# Fitting a minibinder to an SH3 domain-containing protein

The site on this target, an SH3 domain-containing protein from Pterygota, posed a problem of mixed chemistry. A helix displayed valine, leucine and tryptophan side chains among charged neighbours, with strands and loops alongside. A binder had to cover the nonpolar surface while leaving polar groups access to water or a partner.

Target sequence: MWVPTKNKKYGVAVYNWEGDTRYALPLEIGDTVQILEECEGWFRGFCIKNRSLKGIFPVSYVCIKSCRVENEGANEVVTPLEDPVVNEVTLVLREWGHIWKKLYLVSGSNQAAGVLCDGPNNEHGE

The starting design, an 80-residue minibinder with three helices: SAQEMIRANQKLVRALKRAAGVESPLVDMILDRAIGTAKGHLAFHREAYRKRPSDDARALIRSEQSMISALEAIKRARQQ

Folding the sequences together gives this model.
């Protein structure tokens, strides 16, 4: 059963994932997501950059981060509370992820991702 | 392009080397995922080279091998 988070919870995607169902939230490495709910190996949430698109994604594909949140609403800025050099790694990781996504996903190959199972269920929120 | 991917691999390795001494679960997760991804890319390029040898495929193979080696070394150092 889906359990809502008690406080705002954020993660950084550490994996490129297209998601293969209409319930899935595609992930790009380096994205910051807000986690709304969790259920047995799955999170449900949205990418900070596209708040209108919600979906599920595997818990193992994100790293939970404490974050500083500034400017509520549409101008919200979410900054992980990390050593500056670790924040730099996250930015470089995102750039790296965009480049390999172009190289491998355009070719129709996604071997680095492996095959994932379906989400926990299709009747979420009922 | 091949050169774009090679430069991106190098930049990521340099960034992780700079973060190697910082205690962070995020760095550890990134290392694991980058190693796994690079191994998949290496396998893809080895197959591509076997079917049709090219300088780009060979350069990409060497780049992924170098990145895997460097990242695994960082991972081993952090576990001590």
């Amino acid at each position: 059963m889906w359990v809502p988070t008690k406080n705002k919870k954020y993660g950084v995607a550490v994996y490129n994932w297209e998601g293969d169902t209409r319930y899935a939230l595609p992930l790009e490495i380096g994205d910051t997501v807000q986690i709304l709910e969790e259920c047995e190996g799955w999170f449900r949430g949205f990418c900070i950059k596209n708040r209108s698109l919600k979906g599920i994604f595997p818990v193992s594909y994100v790293c939970i981060k404490s974050c500083r949140v500034e400017n509520e609403g549409a101008n919200e800025v979410v900054t992980p509370l990390e050593d500056p050099v670790v924040n730099e790694v996250t930015l470089v990781l995102r750039e790296w992820g965009h480049i390999w996504k172009k190289l491998y996903l355009v070719s129709g190959s996604n071997q680095a991702a492996g095959v994932l199972c379906d989400g926990p269920n299709n009747e979420h929120g009922e | 392009s091949a050169q774009e991917m090679i430069r991106a691999n190098q930049k990521l390795v340099r960034a992780l080397k700079r973060a190697a001494g910082v205690e962070s679960p995020l760095v550890d997760m990134i290392l694991d995922r980058a190693i796994g991804t690079a191994k998949g890319h290496l396998a893809f390029h080895r197959e591509a080279y076997r079917k049709r040898p090219s300088d780009d495929a060979r350069a990409l193979i060497r780049s992924e091998q170098s990145m895997i080696s460097a990242l695994e070394a960082i991972k081993r150092a952090r576990q001590q």

All structures and binding outcomes here were computed, with no affinity measurements behind them. Each mutant was made from the best design so far and compared with it.

## p.Met5Ser

Binder Met5, in helix 1, lay against target Trp96, Ile99, Trp100 and Leu103. With serine there, predicted binding was essentially unchanged. Ser5 only grazed target Leu103, suggesting that methionine's broad contact contributed little.

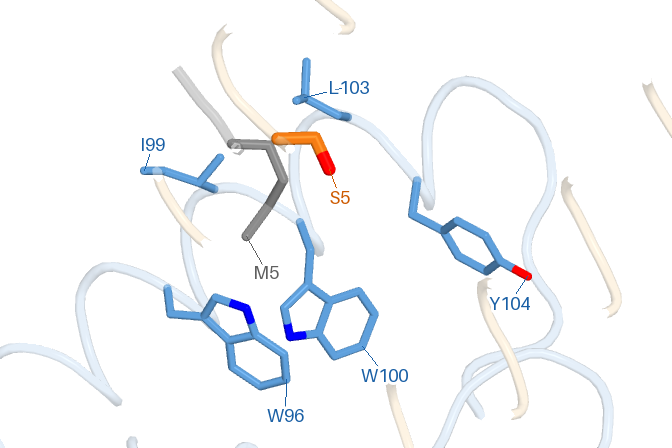
The p.Met5Ser mutation, with the old side chain gray, the new one orange, and target Trp96, Ile99, Trp100, Leu103 and Tyr104 blue. Throughout, dashed lines are the polar contacts of just the one model drawn; the discussion ignores those that don't recur across predictions.

## p.Leu12Val

Further along helix 1, binder Leu12 touched target Val92, Leu93 and Trp96. Shortening it to valine greatly improved predicted binding, and the mutation was carried forward. Valine kept the contacts with target Leu93 and Trp96, while others shifted across the interface. The smaller side chain may have let the binder settle more comfortably.

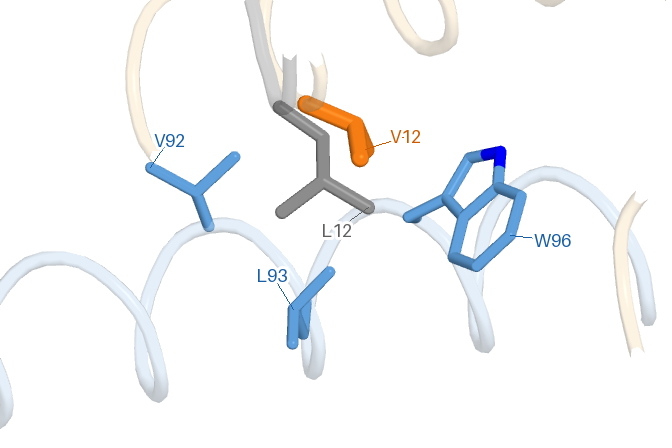
The p.Leu12Val mutation beside target Val92, Leu93 and Trp96, with the old binder superimposed on the new pose.

## p.Arg18His

Binder Arg18, late in helix 1, touched target Val85 and formed a salt bridge with target Glu88. Histidine left predicted binding about the same. It hydrogen-bonded to that glutamate, so one polar contact replaced another, perhaps neither worth much.

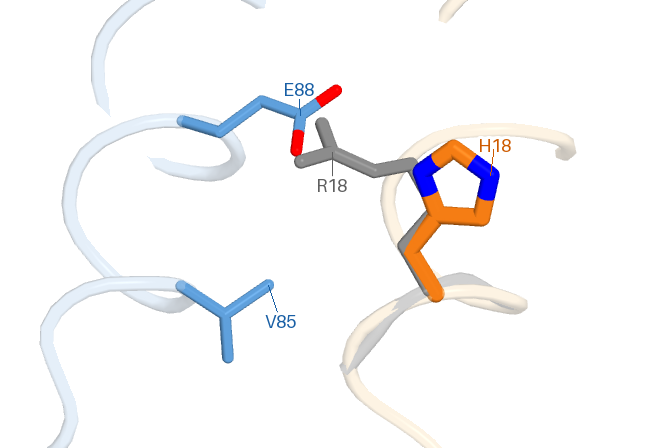
The p.Arg18His mutation beside target Val85 and Glu88.

## p.Arg18Tyr

Tyrosine next replaced the same arginine, the partner of target Val85 and Glu88. Predicted binding hardly moved. Tyr18 retained only the valine contact, which suggested that the salt bridge was dispensable.

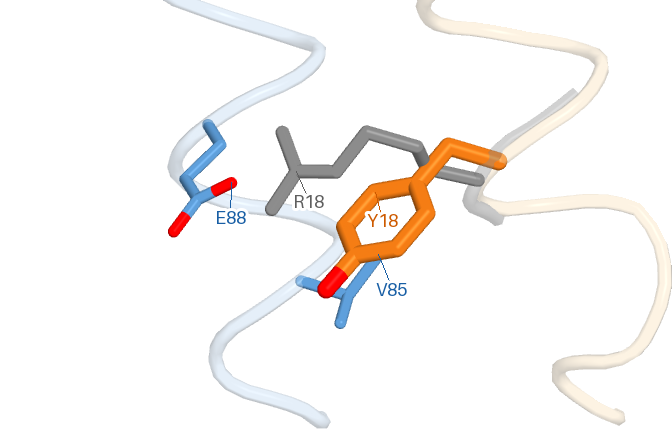
Target Val85 and Glu88 near p.Arg18Tyr.

## p.Ser24Tyr

Binder Ser24, in the loop between helices 1 and 2, hydrogen-bonded to target Glu82. Predicted binding was sharply reduced in the tyrosine mutant. Tyr24 hydrogen-bonded to target Lys65 and touched target Val86, but the original bond vanished, as did neighbouring contacts with target Glu82 and Asp83. The bulky ring probably disturbed how the two proteins' loops met.

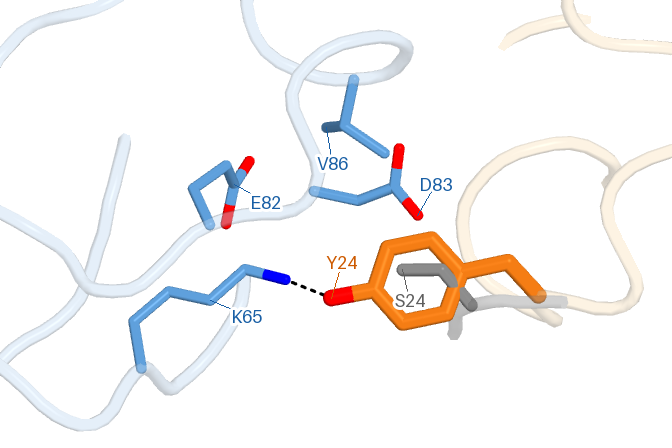
The p.Ser24Tyr mutation among target Lys65, Glu82, Asp83 and Val86.

## p.Ile30Leu

In helix 2, binder Ile30 rested on target Val14 and Leu93. Its isomer leucine improved predicted binding, making this mutant the best design so far. Leu30 held both contacts and added target Thr90. Moving the branch point away from the backbone likely suited this space, and leucine also generally favors helices.

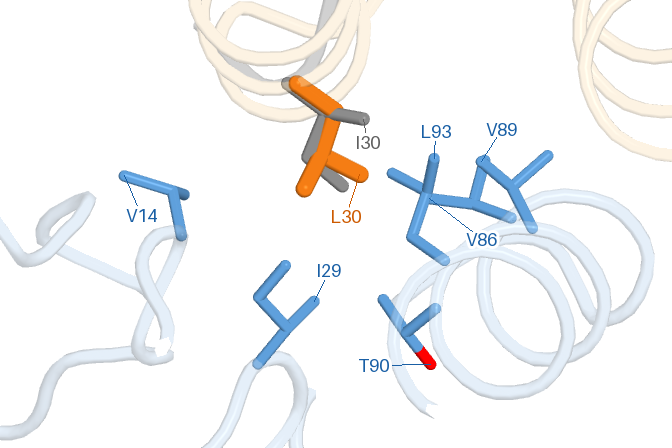
The p.Ile30Leu mutation among target Val14, Ile29, Val86, Val89, Thr90 and Leu93.

## p.His41Asp

Binder His41, in helix 2, leaned on target Trp96 and Trp100. Exchanging it for aspartate made little difference to predicted binding. Asp41 still met target Trp100, and binder His45 gained a hydrogen bond to target Tyr104, possibly offsetting the lost packing.

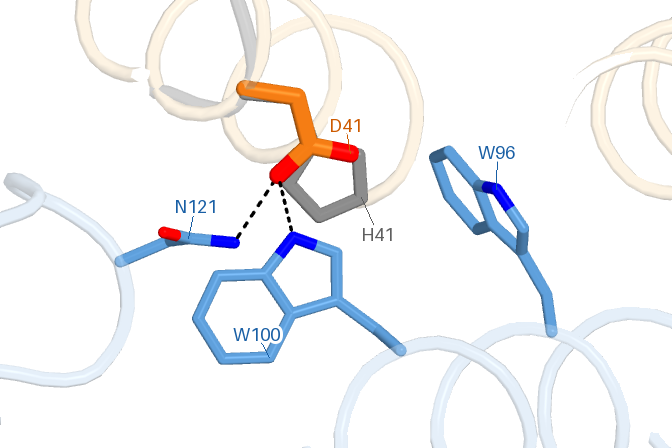
The p.His41Asp mutation near target Trp96, Trp100 and Asn121, with the old binder superimposed on the new pose.

## p.Arg18Ser

By now, binder Arg18 engaged the target only through its salt bridge to Glu88. Cutting it back to serine left predicted binding effectively unchanged. Ser18 merely brushed target Val85. The ion pair probably offered little, as is common where water competes for both charges.

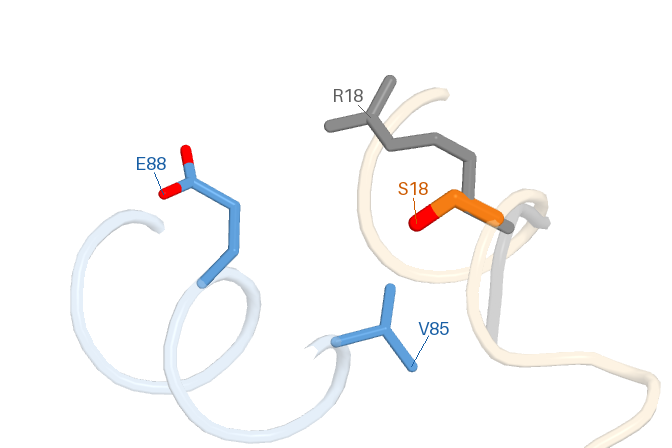
The p.Arg18Ser mutation with target Val85 and Glu88.

## p.Met5Pro

Proline replaced binder Met5, which at this stage contacted target Trp100, Leu103 and Tyr104. Predicted binding stayed roughly level. Pro5 kept only the tryptophan contact. Proline usually disrupts helices, but may have been tolerated so near the start of one.

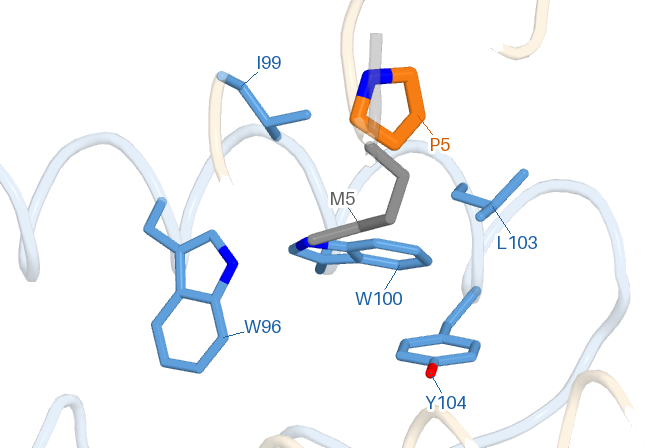
Target Trp96, Ile99, Trp100, Leu103 and Tyr104 around p.Met5Pro.

## p.Leu26Phe

Binder Leu26, early in helix 2, nestled among target Val12, Cys63, Glu82 and Val86. Phenylalanine reduced predicted binding. The ring additionally reached target Val14 and Thr90, yet binder Ser24 lost its hydrogen bond and binder Arg18 its salt bridge. Extra bulk seemingly bought local contact at the expense of the surrounding fit.

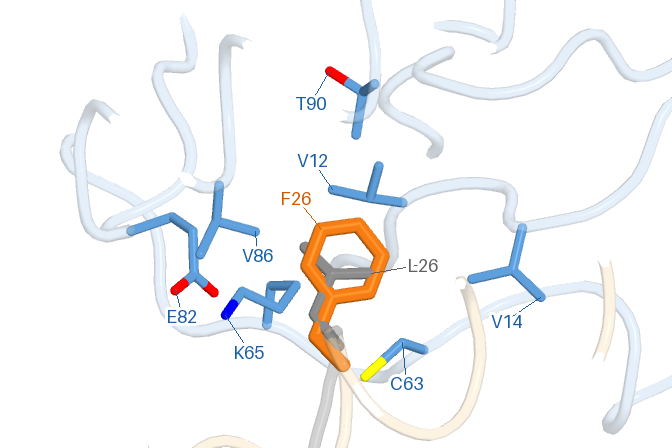
The p.Leu26Phe mutation among target Val12, Val14, Cys63, Lys65, Glu82, Val86 and Thr90.

## p.Lys11Ser

In helix 1, binder Lys11 formed a salt bridge with target Glu95. The serine mutant showed no appreciable change in predicted binding. Ser11 made only glancing contact with target Val92, so this charge pair also appeared optional.

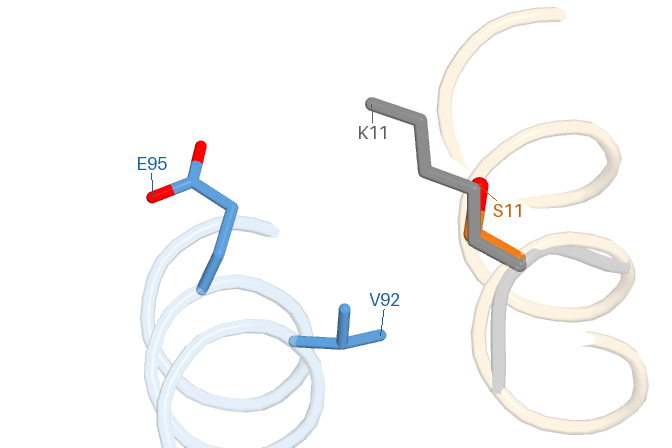
The p.Lys11Ser mutation beside target Val92 and Glu95.

## p.Arg18Val

Valine put a nonpolar group where binder Arg18 had paired with target Glu88. Predicted binding remained much the same. Val18 sat against target Val85, consistent with a position indifferent to side-chain chemistry.

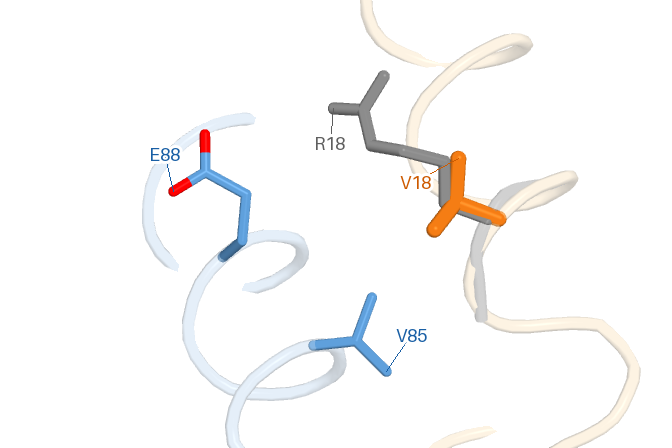
Target Val85 and Glu88 beside p.Arg18Val.

## p.Ser24Lys

Lysine replaced binder Ser24, the loop residue hydrogen-bonded to target Glu82. The result was greatly reduced predicted binding. Although Lys24 formed a salt bridge with that glutamate, binder Val22 parted from target Asp83, and binder Leu26 from target Val12. As with tyrosine, the side chain was probably too large, and complementary charge did not compensate.

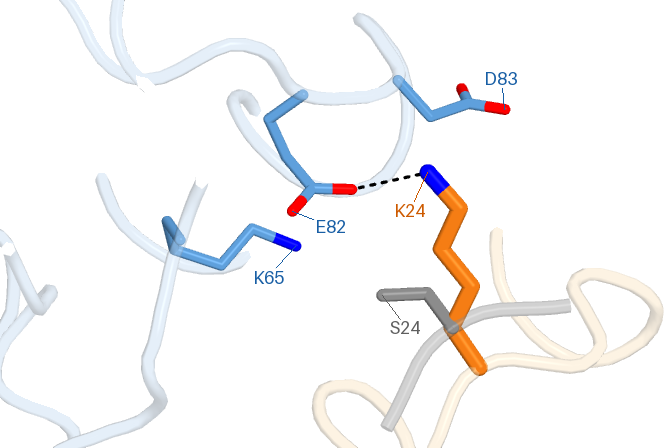
The p.Ser24Lys mutation near target Lys65, Glu82 and Asp83.

## p.Val27Leu

Binder Val27, in helix 2, touched target Val86. Predicted binding improved when it became leucine, and the mutation was kept. Leu27 spanned target Val86 and Val89, while binder Ala19 and Val22 gained contact with target Val85. The longer side chain plausibly filled spare room along this valine-rich stretch.

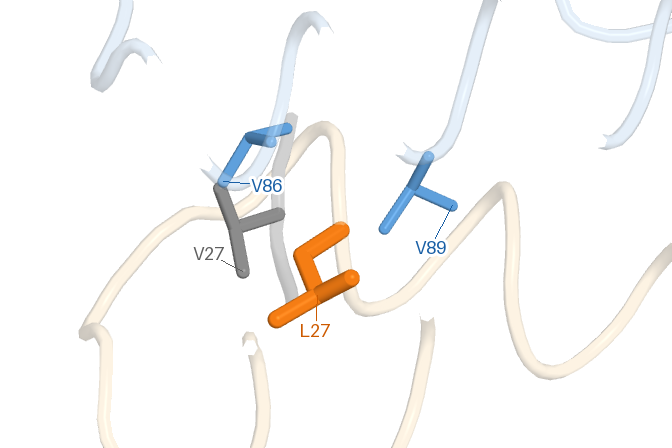
The p.Val27Leu mutation beside target Val86 and Val89.

## p.Ala19Gly

Near the end of helix 1, binder Ala19 rested against target Val85. Removing its methyl group left predicted binding largely unaltered. Gly19 scarcely reached that valine, suggesting that the contact had been minor.

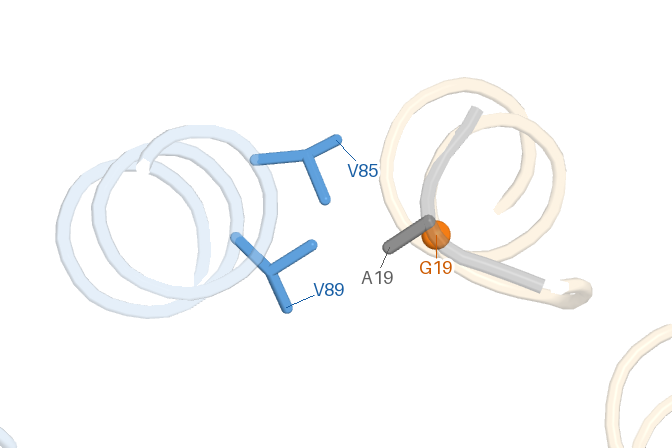
Target Val85 and Val89 near p.Ala19Gly.

## p.Ala38Gly

Binder Ala38, in helix 2, abutted target Trp96. With glycine, predicted binding was about the same. Little contact remained at this position, but other binder residues around the tryptophan presumably sufficed.

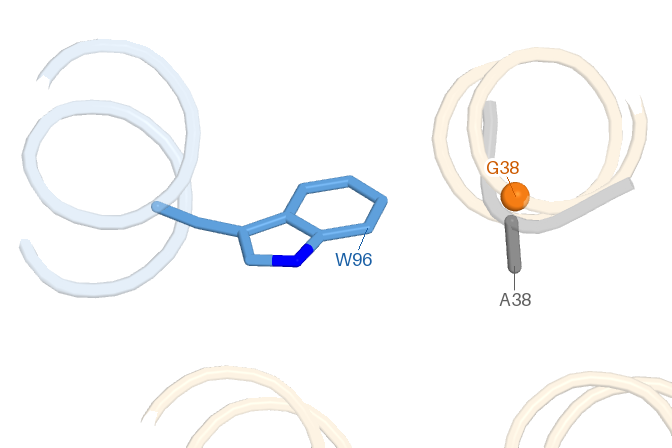
The p.Ala38Gly mutation beside target Trp96.

## The best design: p.Leu12Val + p.Val27Leu + p.Ile30Leu

The highest-ranked sequence: SAQEMIRANQKVVRALKRAAGVESPLLDMLLDRAIGTAKGHLAFHREAYRKRPSDDARALIRSEQSMISALEAIKRARQQ

Its predicted binding was greatly improved over the start, and its interface was modelled with confidence. Every retained mutation exchanged one branched aliphatic side chain for another.

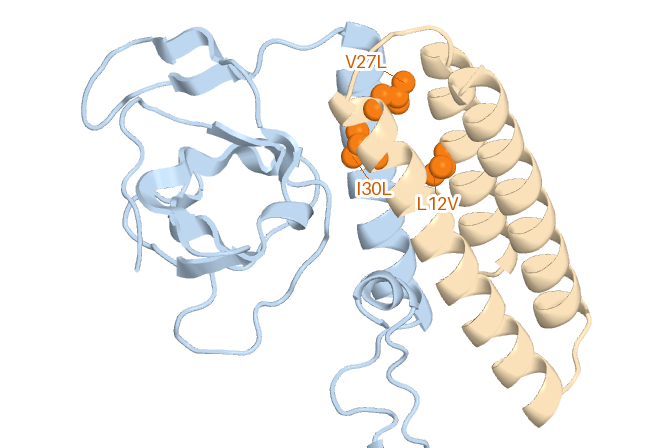
The whole final complex, with the target pale blue, the binder pale orange, and the side chains changed by p.Leu12Val + p.Val27Leu + p.Ile30Leu as orange spheres.

## What this target wanted from a binder

The predictions favored carefully sized nonpolar side chains: valine at binder position 12 against target Leu93 and Trp96, leucine at 27 against target Val86 and Val89, and leucine at 30 against target Val14, Thr90 and Leu93. Near target Glu82, they favored a small, hydrogen-bonding serine at binder position 24 and leucine at 26.

Binder positions 5, 11, 18, 19, 38 and 41 tolerated the replacements tried, though only one at a time. Binder Asn9 and Arg33 made modelled hydrogen bonds to target Trp96 and the backbone of target Val14, respectively, but their importance went untested.

The thing to avoid was extra bulk in and beside the binder's first loop. Tyrosine or lysine at 24 and phenylalanine at 26 each made new contacts, yet each reduced predicted binding.